# Fitting a minibinder to the helical face of an ANTAR domain-containing protein

An exposed helix offers a binder little depth in which to bury a side chain. At this site on an ANTAR domain-containing protein from Streptomyces, valines, leucines and alanines lie among glutamines and charged residues. The chemical problem is to cover the nonpolar surface without depriving the polar groups of the partners they had in water.

Target sequence: MTVPEAAPSGPLWRDRRTQQRMEQYARAAAQQTWSVQKQQRAVEMRLRALSMRVFTQAARAAQPPAAVPPAPDRHGTPTERAVRAAVVTEQAKGVLAARFACTPEQALFLLHEHSRRTSLPIAVLAHQVVRHRGLAA

Starting binder sequence: MKLSKETLKEVEELMSILEPLIKEIERELAEYPNGGTYKKIAKELIKAIEMYTILANMYKASQ

A model of the two together, with the target as the first chain:
């Protein structure tokens, strides 16, 4: 809402017709601001849904899963395994962000949702993404 | 990666909606040269530009 920052103390501000006109402008500006925010939120929701569809479609198109999933990483201590899983997950986020022009946070959301849908651990999906470059040549 | 024609159409539609929205937010931001309201509007502008960039890159990658 844009009420004038300084209400002038002069005759124009105290003129009833001028004050009513200023109030009309302020209400119209506030309504426009609210309408813009509402439309932006709608676009955000549609973009989120679109990004999910694109990621899912890319995952299906890239290849059928290998006949045998990659063997679990059993090497090293539990801490060392967790670090390697985190590294490959970060790499996958970078690949997806570059491939689909999304933020790393959006890429992680897509990995998590795909993991939930397929019941594959995120680290397994991350490894597939890194090996297949977001599943495109 | 090739996007379906339906997906590409939606990408284009969202970009066409965002273009005038970004211009309106920029115009609104000019009314608040600083302060808390400026920062709130600036954050919304940054979000809108980020969304447009994501869409534009999807479009470019599909070509």
């Amino acid at each position: 809402m844009t009420v004038p920052e300084a209400a002038p103390s002069g005759p124009l501000w105290r003129d009833r017709r001028t004050q009513q006109r200023m109030e009309q402008y302020a209400r119209a500006a506030a309504q426009q601001t609210w309408s813009v925010q509402k439309q932006q939120r709608a676009v955000e929701m549609r973009l989120r849904a679109l990004s999910m569809r694109v990621f899912t479609q890319a995952a299906r198109a890239a290849q059928p899963p290998a006949a045998v999933p990659p063997a679990p990483d059993r090497h090293g201590t539990p801490t060392e395994r967790a670090v390697r899983a985190a590294v490959v997950t970060e790499q996958a986020k970078g690949v997806l962000a570059a491939r689909f022009a999304c933020t790393p946070e959006q890429a992680l959301f897509l990995l998590h949702e795909h993991s939930r849908r397929t019941s594959l651990p995120i680290a397994v999906l991350a490894h597939q993404v890194v090996r297949h470059r977001g599943l495109a040549a | 990666m090739k996007l379906s024609k339906e997906t590409l159409k939606e990408v284009e539609e969202l970009m066409s909606i965002l273009e005038p929205l970004i211009k309106e937010i920029e115009r609104e931001l000019a009314e608040y040269p600083n302060g808390g309201t400026y920062k709130k509007i600036a954050k919304e502008l940054i979000k809108a530009i980020e969304m447009y960039t994501i869409l534009a890159n999807m479009y470019k990658a599909s070509q």

Every structure and outcome here was computed, and nothing was measured.

The 63-residue binder laid two helices, joined by a loop, along the target. Its Leu14, Leu18, Leu21, Ile25, Met51, Ile54 and Leu55 covered a stripe running through target Val36, Val43 and Leu47, while its Glu10 and Glu13 paired with target arginines. Each round tested one mutation on the incumbent, the best design up to that point.

## Round 1: E44I

E44I, in the second helix, scored about level with the starting design, which remained the incumbent. Binder Glu44 had hydrogen-bonded to target Gln40. Isoleucine preserved only the backbone bond and rested against target Gln37, while binder Lys47 gained a salt bridge to the target's own Glu44. Gains and losses may have cancelled.

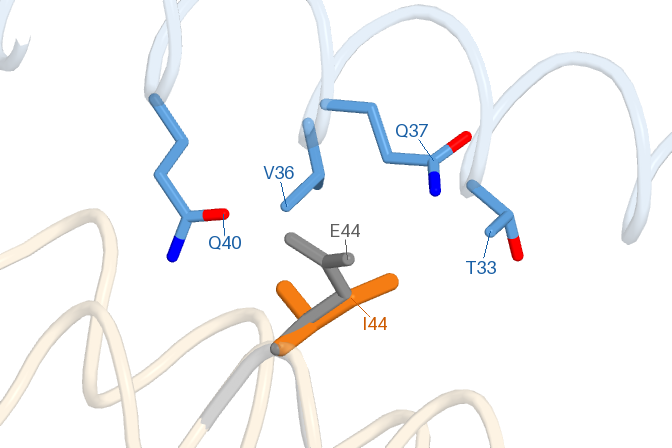
E44I beside target Thr33, Val36, Gln37 and Gln40, with the old binder laid onto the new pose, the old side chain gray, the new one orange and target residues blue. In every panel, a dashed line is a polar contact in that particular model; some don't hold up in repeat predictions, and the text doesn't count them.

## Round 2: E13Q

In the first helix, E13Q made no appreciable difference and was not kept. The salt bridge from binder Glu13 to target Arg46 became a hydrogen bond. A neutral amide can still accept a bond from arginine, and here that apparently sufficed.

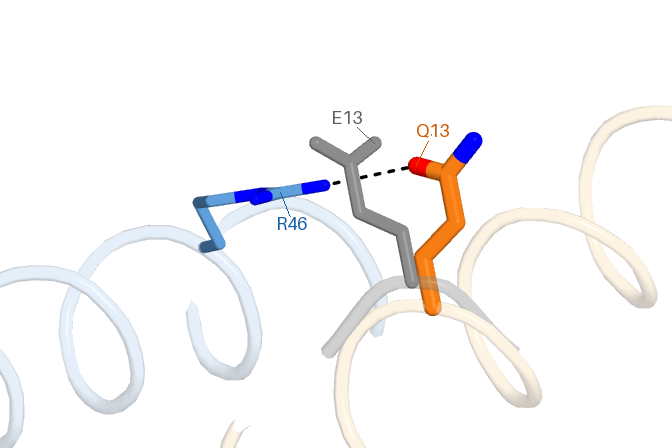
E13Q beside target Arg46.

## Round 3: L14M

L14M tied with the incumbent and was set aside. Binder Leu14, in the first helix, had touched target Val43 and Arg46. The longer, more flexible methionine also reached target Leu47 and Leu50, and the binder shifted its pose. Wider contact brought no computed advantage.

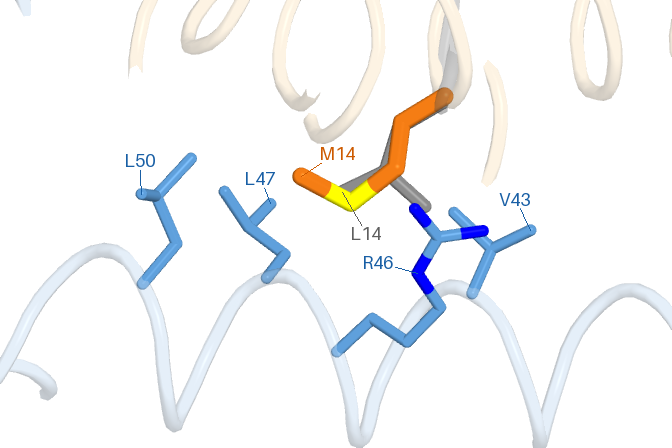
L14M among target Val43, Arg46, Leu47 and Leu50.

## Round 4: E13P

E13P scored far below the incumbent and was dropped. Where glutamate had paired with target Arg46, the proline variant could not be placed reliably on the target. Since glutamine had been tolerated, lost charge was an unlikely cause. Proline lacks the backbone hydrogen that helical bonding needs, so it probably disrupted the first helix.

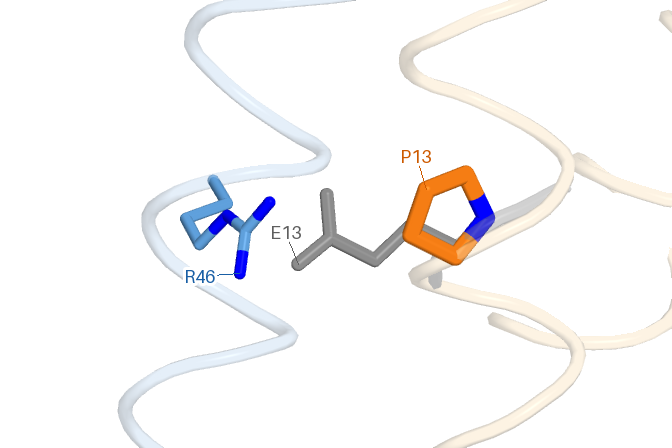
E13P near target Arg46, with the variant laid onto the earlier design's pose.

## Round 5: A48Q

With A48Q, the binder underperformed by a wide margin in silico, and the incumbent stood. Binder Ala48, in the second helix, had only grazed target Gln40, yet its replacement left the arrangement of the complex uncertain. The position may have had room for little more than a methyl group, or been unsuited to a polar one.

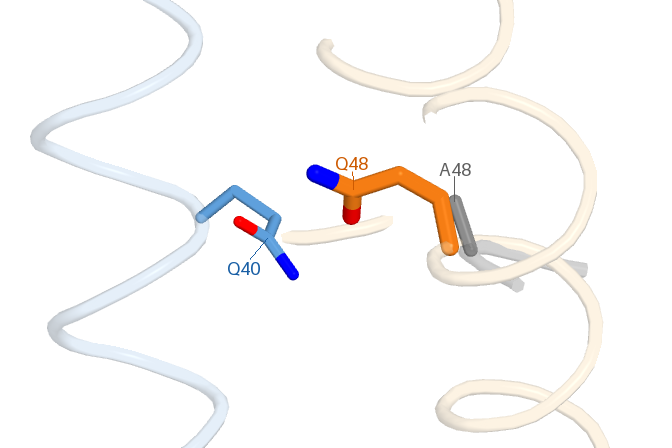
A48Q beside target Gln40.

## Round 6: E28I

E28I outperformed the starting design in silico and became the incumbent. Near the end of the first helix, binder Glu28 had hydrogen-bonded to target Thr33. Isoleucine instead lay against target Gln32 and Val36, and binder Arg27 gained a hydrogen bond to that glutamine. Farther away, binder Leu14 exchanged target Val43 for Leu47.

An exposed hydrogen bond often contributes little because water competes for it. Extending the nonpolar cover over target Val36 was plausibly worth more.

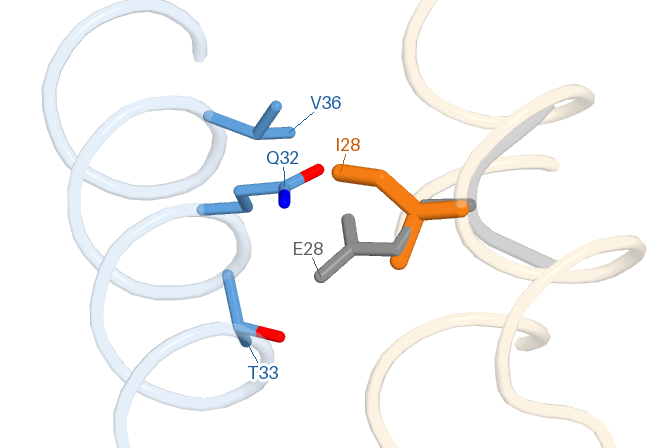
E28I with target Gln32, Thr33 and Val36, the old binder laid onto the new pose.

## Round 7: I41A

Tested on the E28I design, I41A came out about even and was not adopted. Binder Ile41, in the second helix, had leaned on target Thr33, whereas alanine made no consistent contact. Binder Thr37 picked up target Ala29, which may have compensated.

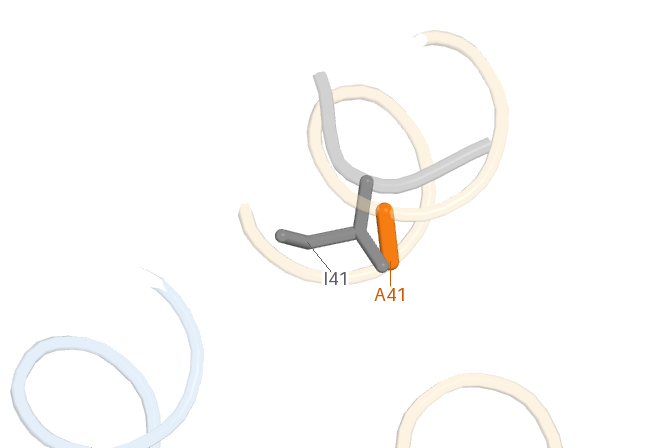
I41A, with the old binder laid onto the new pose and no target residue near enough to draw.

## Round 8: A48S

A48S fell far below the incumbent and was discarded. The light touch of binder Ala48 on target Gln40 again gave way to a complex with no dependable pose. Serine is scarcely larger than alanine, so bulk alone could not explain both substitutions. Serine and glutamine are both polar, suggesting that this position needed a nonpolar group, perhaps for the binder's own packing.

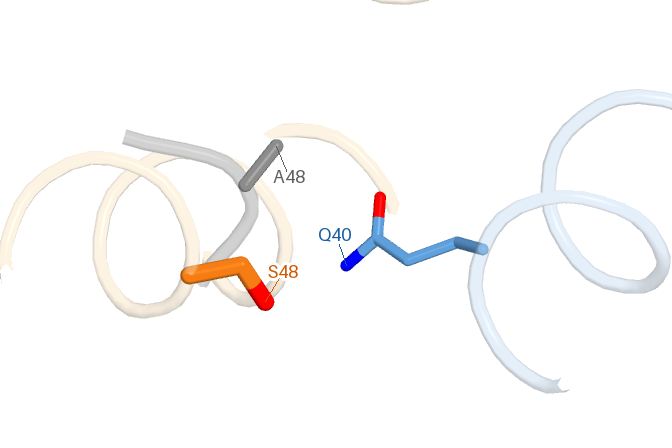
A48S near target Gln40, with the variant laid onto the earlier design's pose.

## Round 9: L14M

L14M, now alongside Ile28, underperformed in silico and was rejected. Leucine had contacted target Arg46 and Leu47. Methionine added target Val43 and Leu50, and binder Ile17 also met Val43. These contacts did not explain the decline, but the contrast with round 3 showed that a mutation's effect could depend on its background.

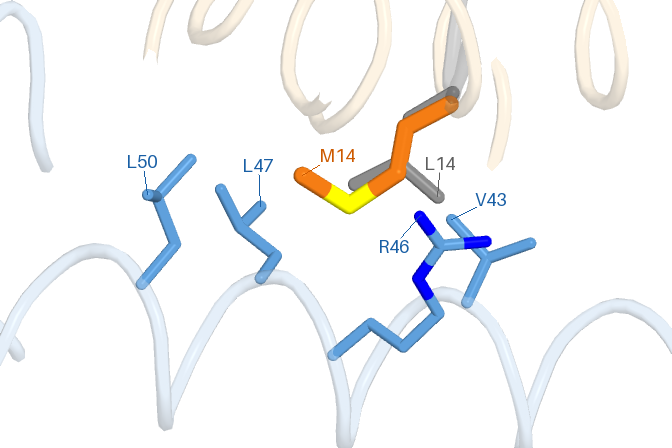
L14M with target Val43, Arg46, Leu47 and Leu50, the old binder laid onto the new pose.

## Round 10: E13H

The E13H variant scored below the incumbent, so binder Glu13 stayed. Its salt bridge to target Arg46 had dwindled to a glancing contact with histidine. Glutamine had maintained a hydrogen bond, so the cost may have come from leaving the arginine without a useful partner.

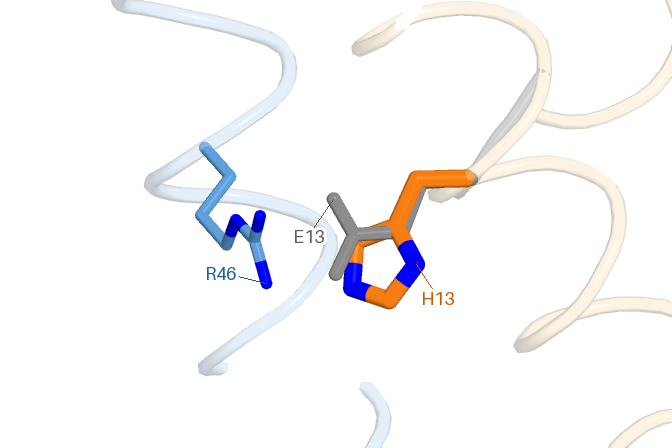
E13H beside target Arg46, the old binder laid onto the new pose.

## Round 11: E44I

E44I, now alongside Ile28, scored above the incumbent and was carried forward. In this background, binder Glu44 had hydrogen-bonded to target Gln37 and Gln40. Isoleucine settled against target Val36 and Gln37. Binder Lys40 reached target Thr33, while binder Lys47 met target Gln40 and formed a salt bridge with target Glu44.

The same mutation had been neutral in round 1. One possible reading is that binder Ile28 and Ile44 together enclosed the region around target Val36, making a nonpolar residue at position 44 more valuable than before.

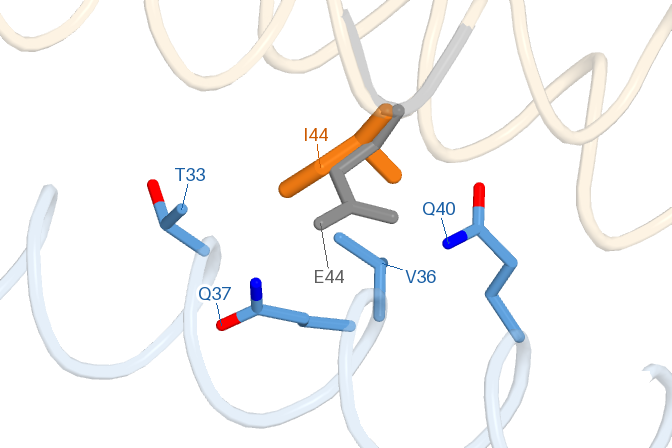
E44I with target Thr33, Val36, Gln37 and Gln40, the old binder laid onto the new pose.

## Round 12: G35S

Adding G35S gave a design that outperformed the incumbent in silico, and the mutation joined E28I and E44I. Binder Gly35, in the connecting loop, had made no lasting target contact. Serine lay against target Tyr25, and its neighbours engaged too: binder Asn34 made a backbone hydrogen bond to that tyrosine, binder Tyr32 met target Gln32, and binder Thr37 hydrogen-bonded to target Thr33. Serine allows fewer backbone conformations than glycine, so it may have steadied the whole loop.

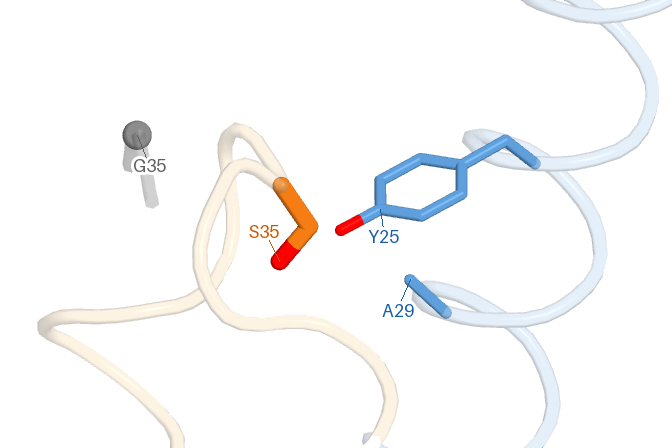
G35S with target Tyr25 and Ala29, the old binder laid onto the new pose.

## Round 13: I25R

I25R scored far below the new incumbent and went no further. Arginine still touched target Val36, as binder Ile25 had from the first helix, but the pose moved. Binder Ile28 lost that valine, and binder Arg27 and Tyr32 lost contacts with target Gln32 and Ala28, respectively. New contacts at target Gln40 and Val43 did not rescue the design. A long, charged side chain probably sat poorly in this nonpolar cluster.

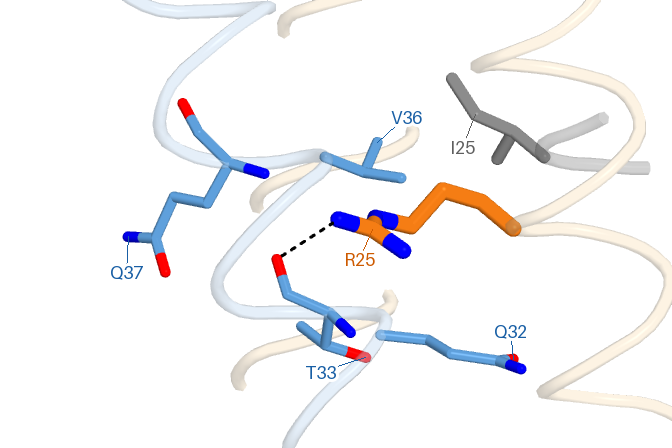
I25R among target Gln32, Thr33, Val36 and Gln37.

## Round 14: E10D

E10D roughly matched the incumbent without replacing it. Binder Glu10, early in the first helix, had formed salt bridges with target Arg46 and Arg53. The shorter aspartate held on to Arg53 and touched target Leu50. Reaching Arg46 seemed dispensable, perhaps because binder Glu13 still paired with it.

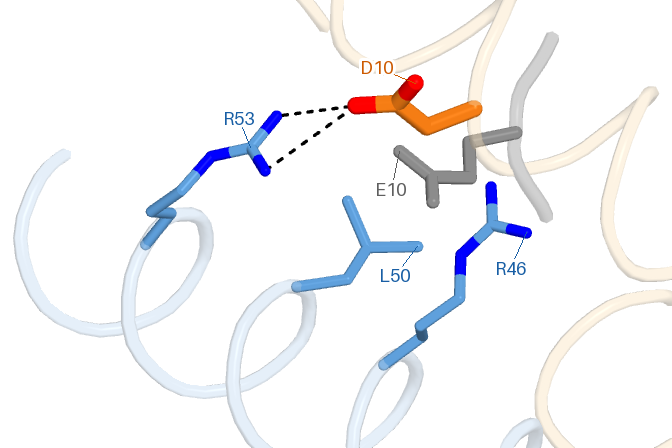
E10D with target Arg46, Leu50 and Arg53.

## Round 15: E13Y

E13Y left the prediction essentially unchanged, and glutamate was retained. Tyrosine replaced the salt bridge by lying against target Arg46, a contact that suits an aromatic ring. This fitted the earlier variants, suggesting that substantial contact with the arginine mattered more than negative charge.

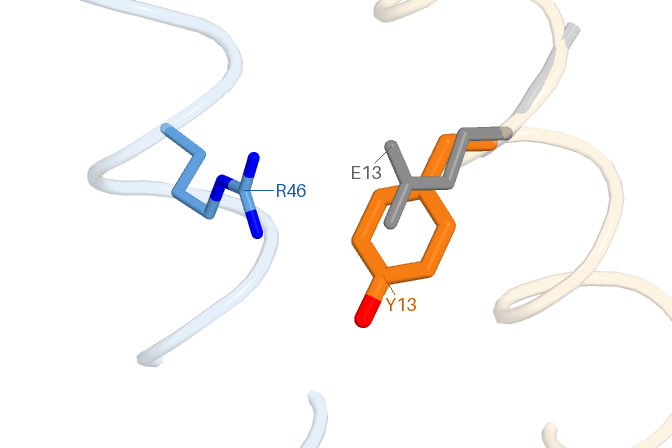
E13Y beside target Arg46.

## Round 16: T37S

The loop mutation T37S scored on a par with the incumbent and was not kept. Binder Thr37 had both packed against and hydrogen-bonded to target Thr33, while serine only skimmed target Ala29, Ala30 and Thr33. Binder Ile44 gained contact with target Val36, possibly offsetting the loss.

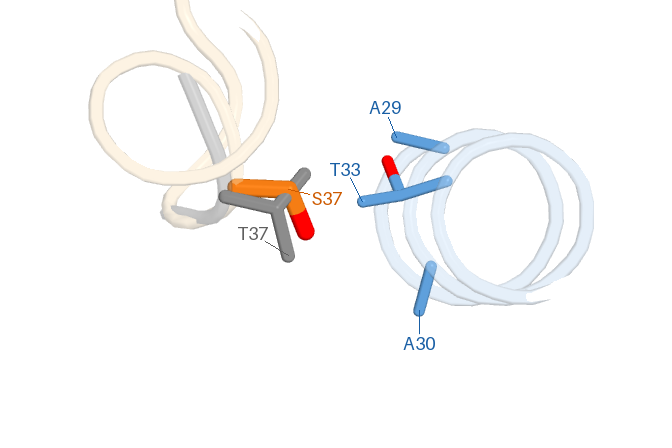
T37S near target Ala29, Ala30 and Thr33.

## Round 17: I17L

Little changed in silico with I17L, so the incumbent held. In the first helix, either side chain merely brushed target Val43 and Arg46. Exchanging similar hydrocarbons at the margin of the interface presumably altered little.

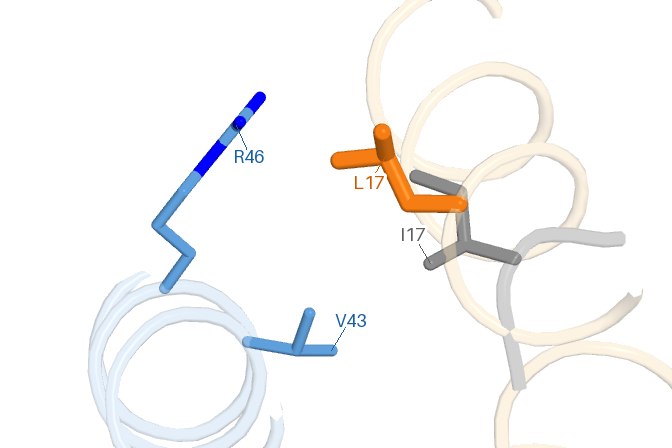
I17L near target Val43 and Arg46.

## Round 18: K47V

K47V scored neither clearly above nor below the incumbent and was passed over. Valine preserved the contact that binder Lys47 had made from the second helix to target Gln40, with some reshuffling elsewhere. The lysine's salt bridge from round 11 was already absent from the incumbent, which may explain why its charge was not missed.

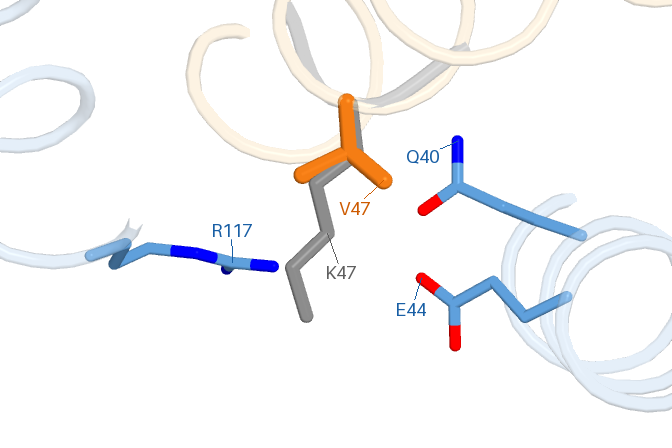
K47V with target Gln40, Glu44 and Arg117, the old binder laid onto the new pose.

## Round 19: I28L

I28L finished about level with the incumbent, and binder Ile28 remained. Leucine covered target Gln32 and Val36 just as isoleucine had, while binder Glu24 and Ile44 also reached the valine. Nonpolar character appeared to matter more here than the exact branching.

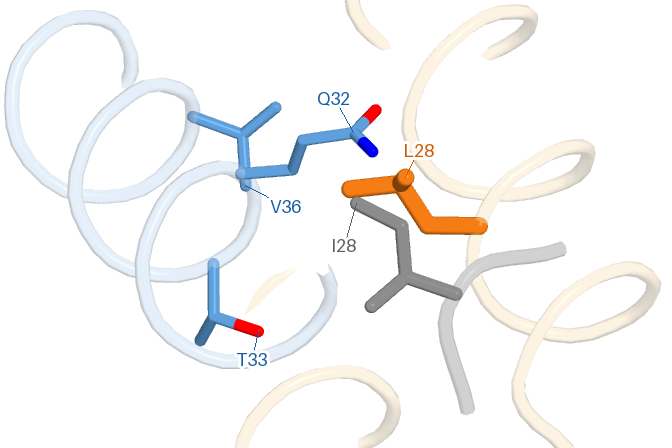
I28L with target Gln32, Thr33 and Val36.

## The final design and the target's preferences

The best design carried E28I, E44I and G35S. It scored far above the start, and its interface was predicted with confidence.

Final binder sequence: MKLSKETLKEVEELMSILEPLIKEIERILAEYPNSGTYKKIAKILIKAIEMYTILANMYKASQ

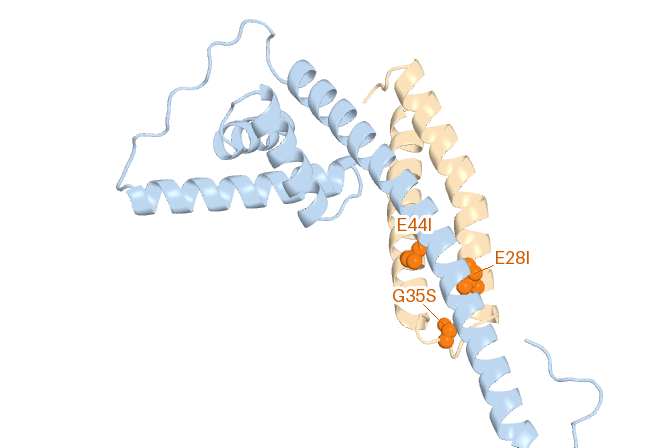
The whole final complex, with the target pale blue, the binder pale orange and side chains that differ from the start shown as orange spheres.

The predictions favored continuous nonpolar cover along the target helix. Binder Leu18, Leu21, Met51, Ile54 and Leu55 supplied much of it from target Val36 to Leu47, although their importance was never tested by mutation. Around target Gln32 to Gln40, the preferred arrangement was isoleucine at binder position 25, isoleucine or leucine at 28 and, once Ile28 was present, isoleucine at 44. In the binder's loop, serine at 35 was favored over glycine beside target Tyr25.

The target's arginines allowed more choice: glutamate or aspartate served at binder position 10, and glutamate, glutamine or tyrosine at 13. Binder positions 17, 37, 41 and 47 each tolerated the one substitution tried. For predicted binding, the choices to avoid were proline or histidine at 13, methionine in place of Leu14, arginine at 25, and a polar replacement for Ala48, however little that alanine touched the target.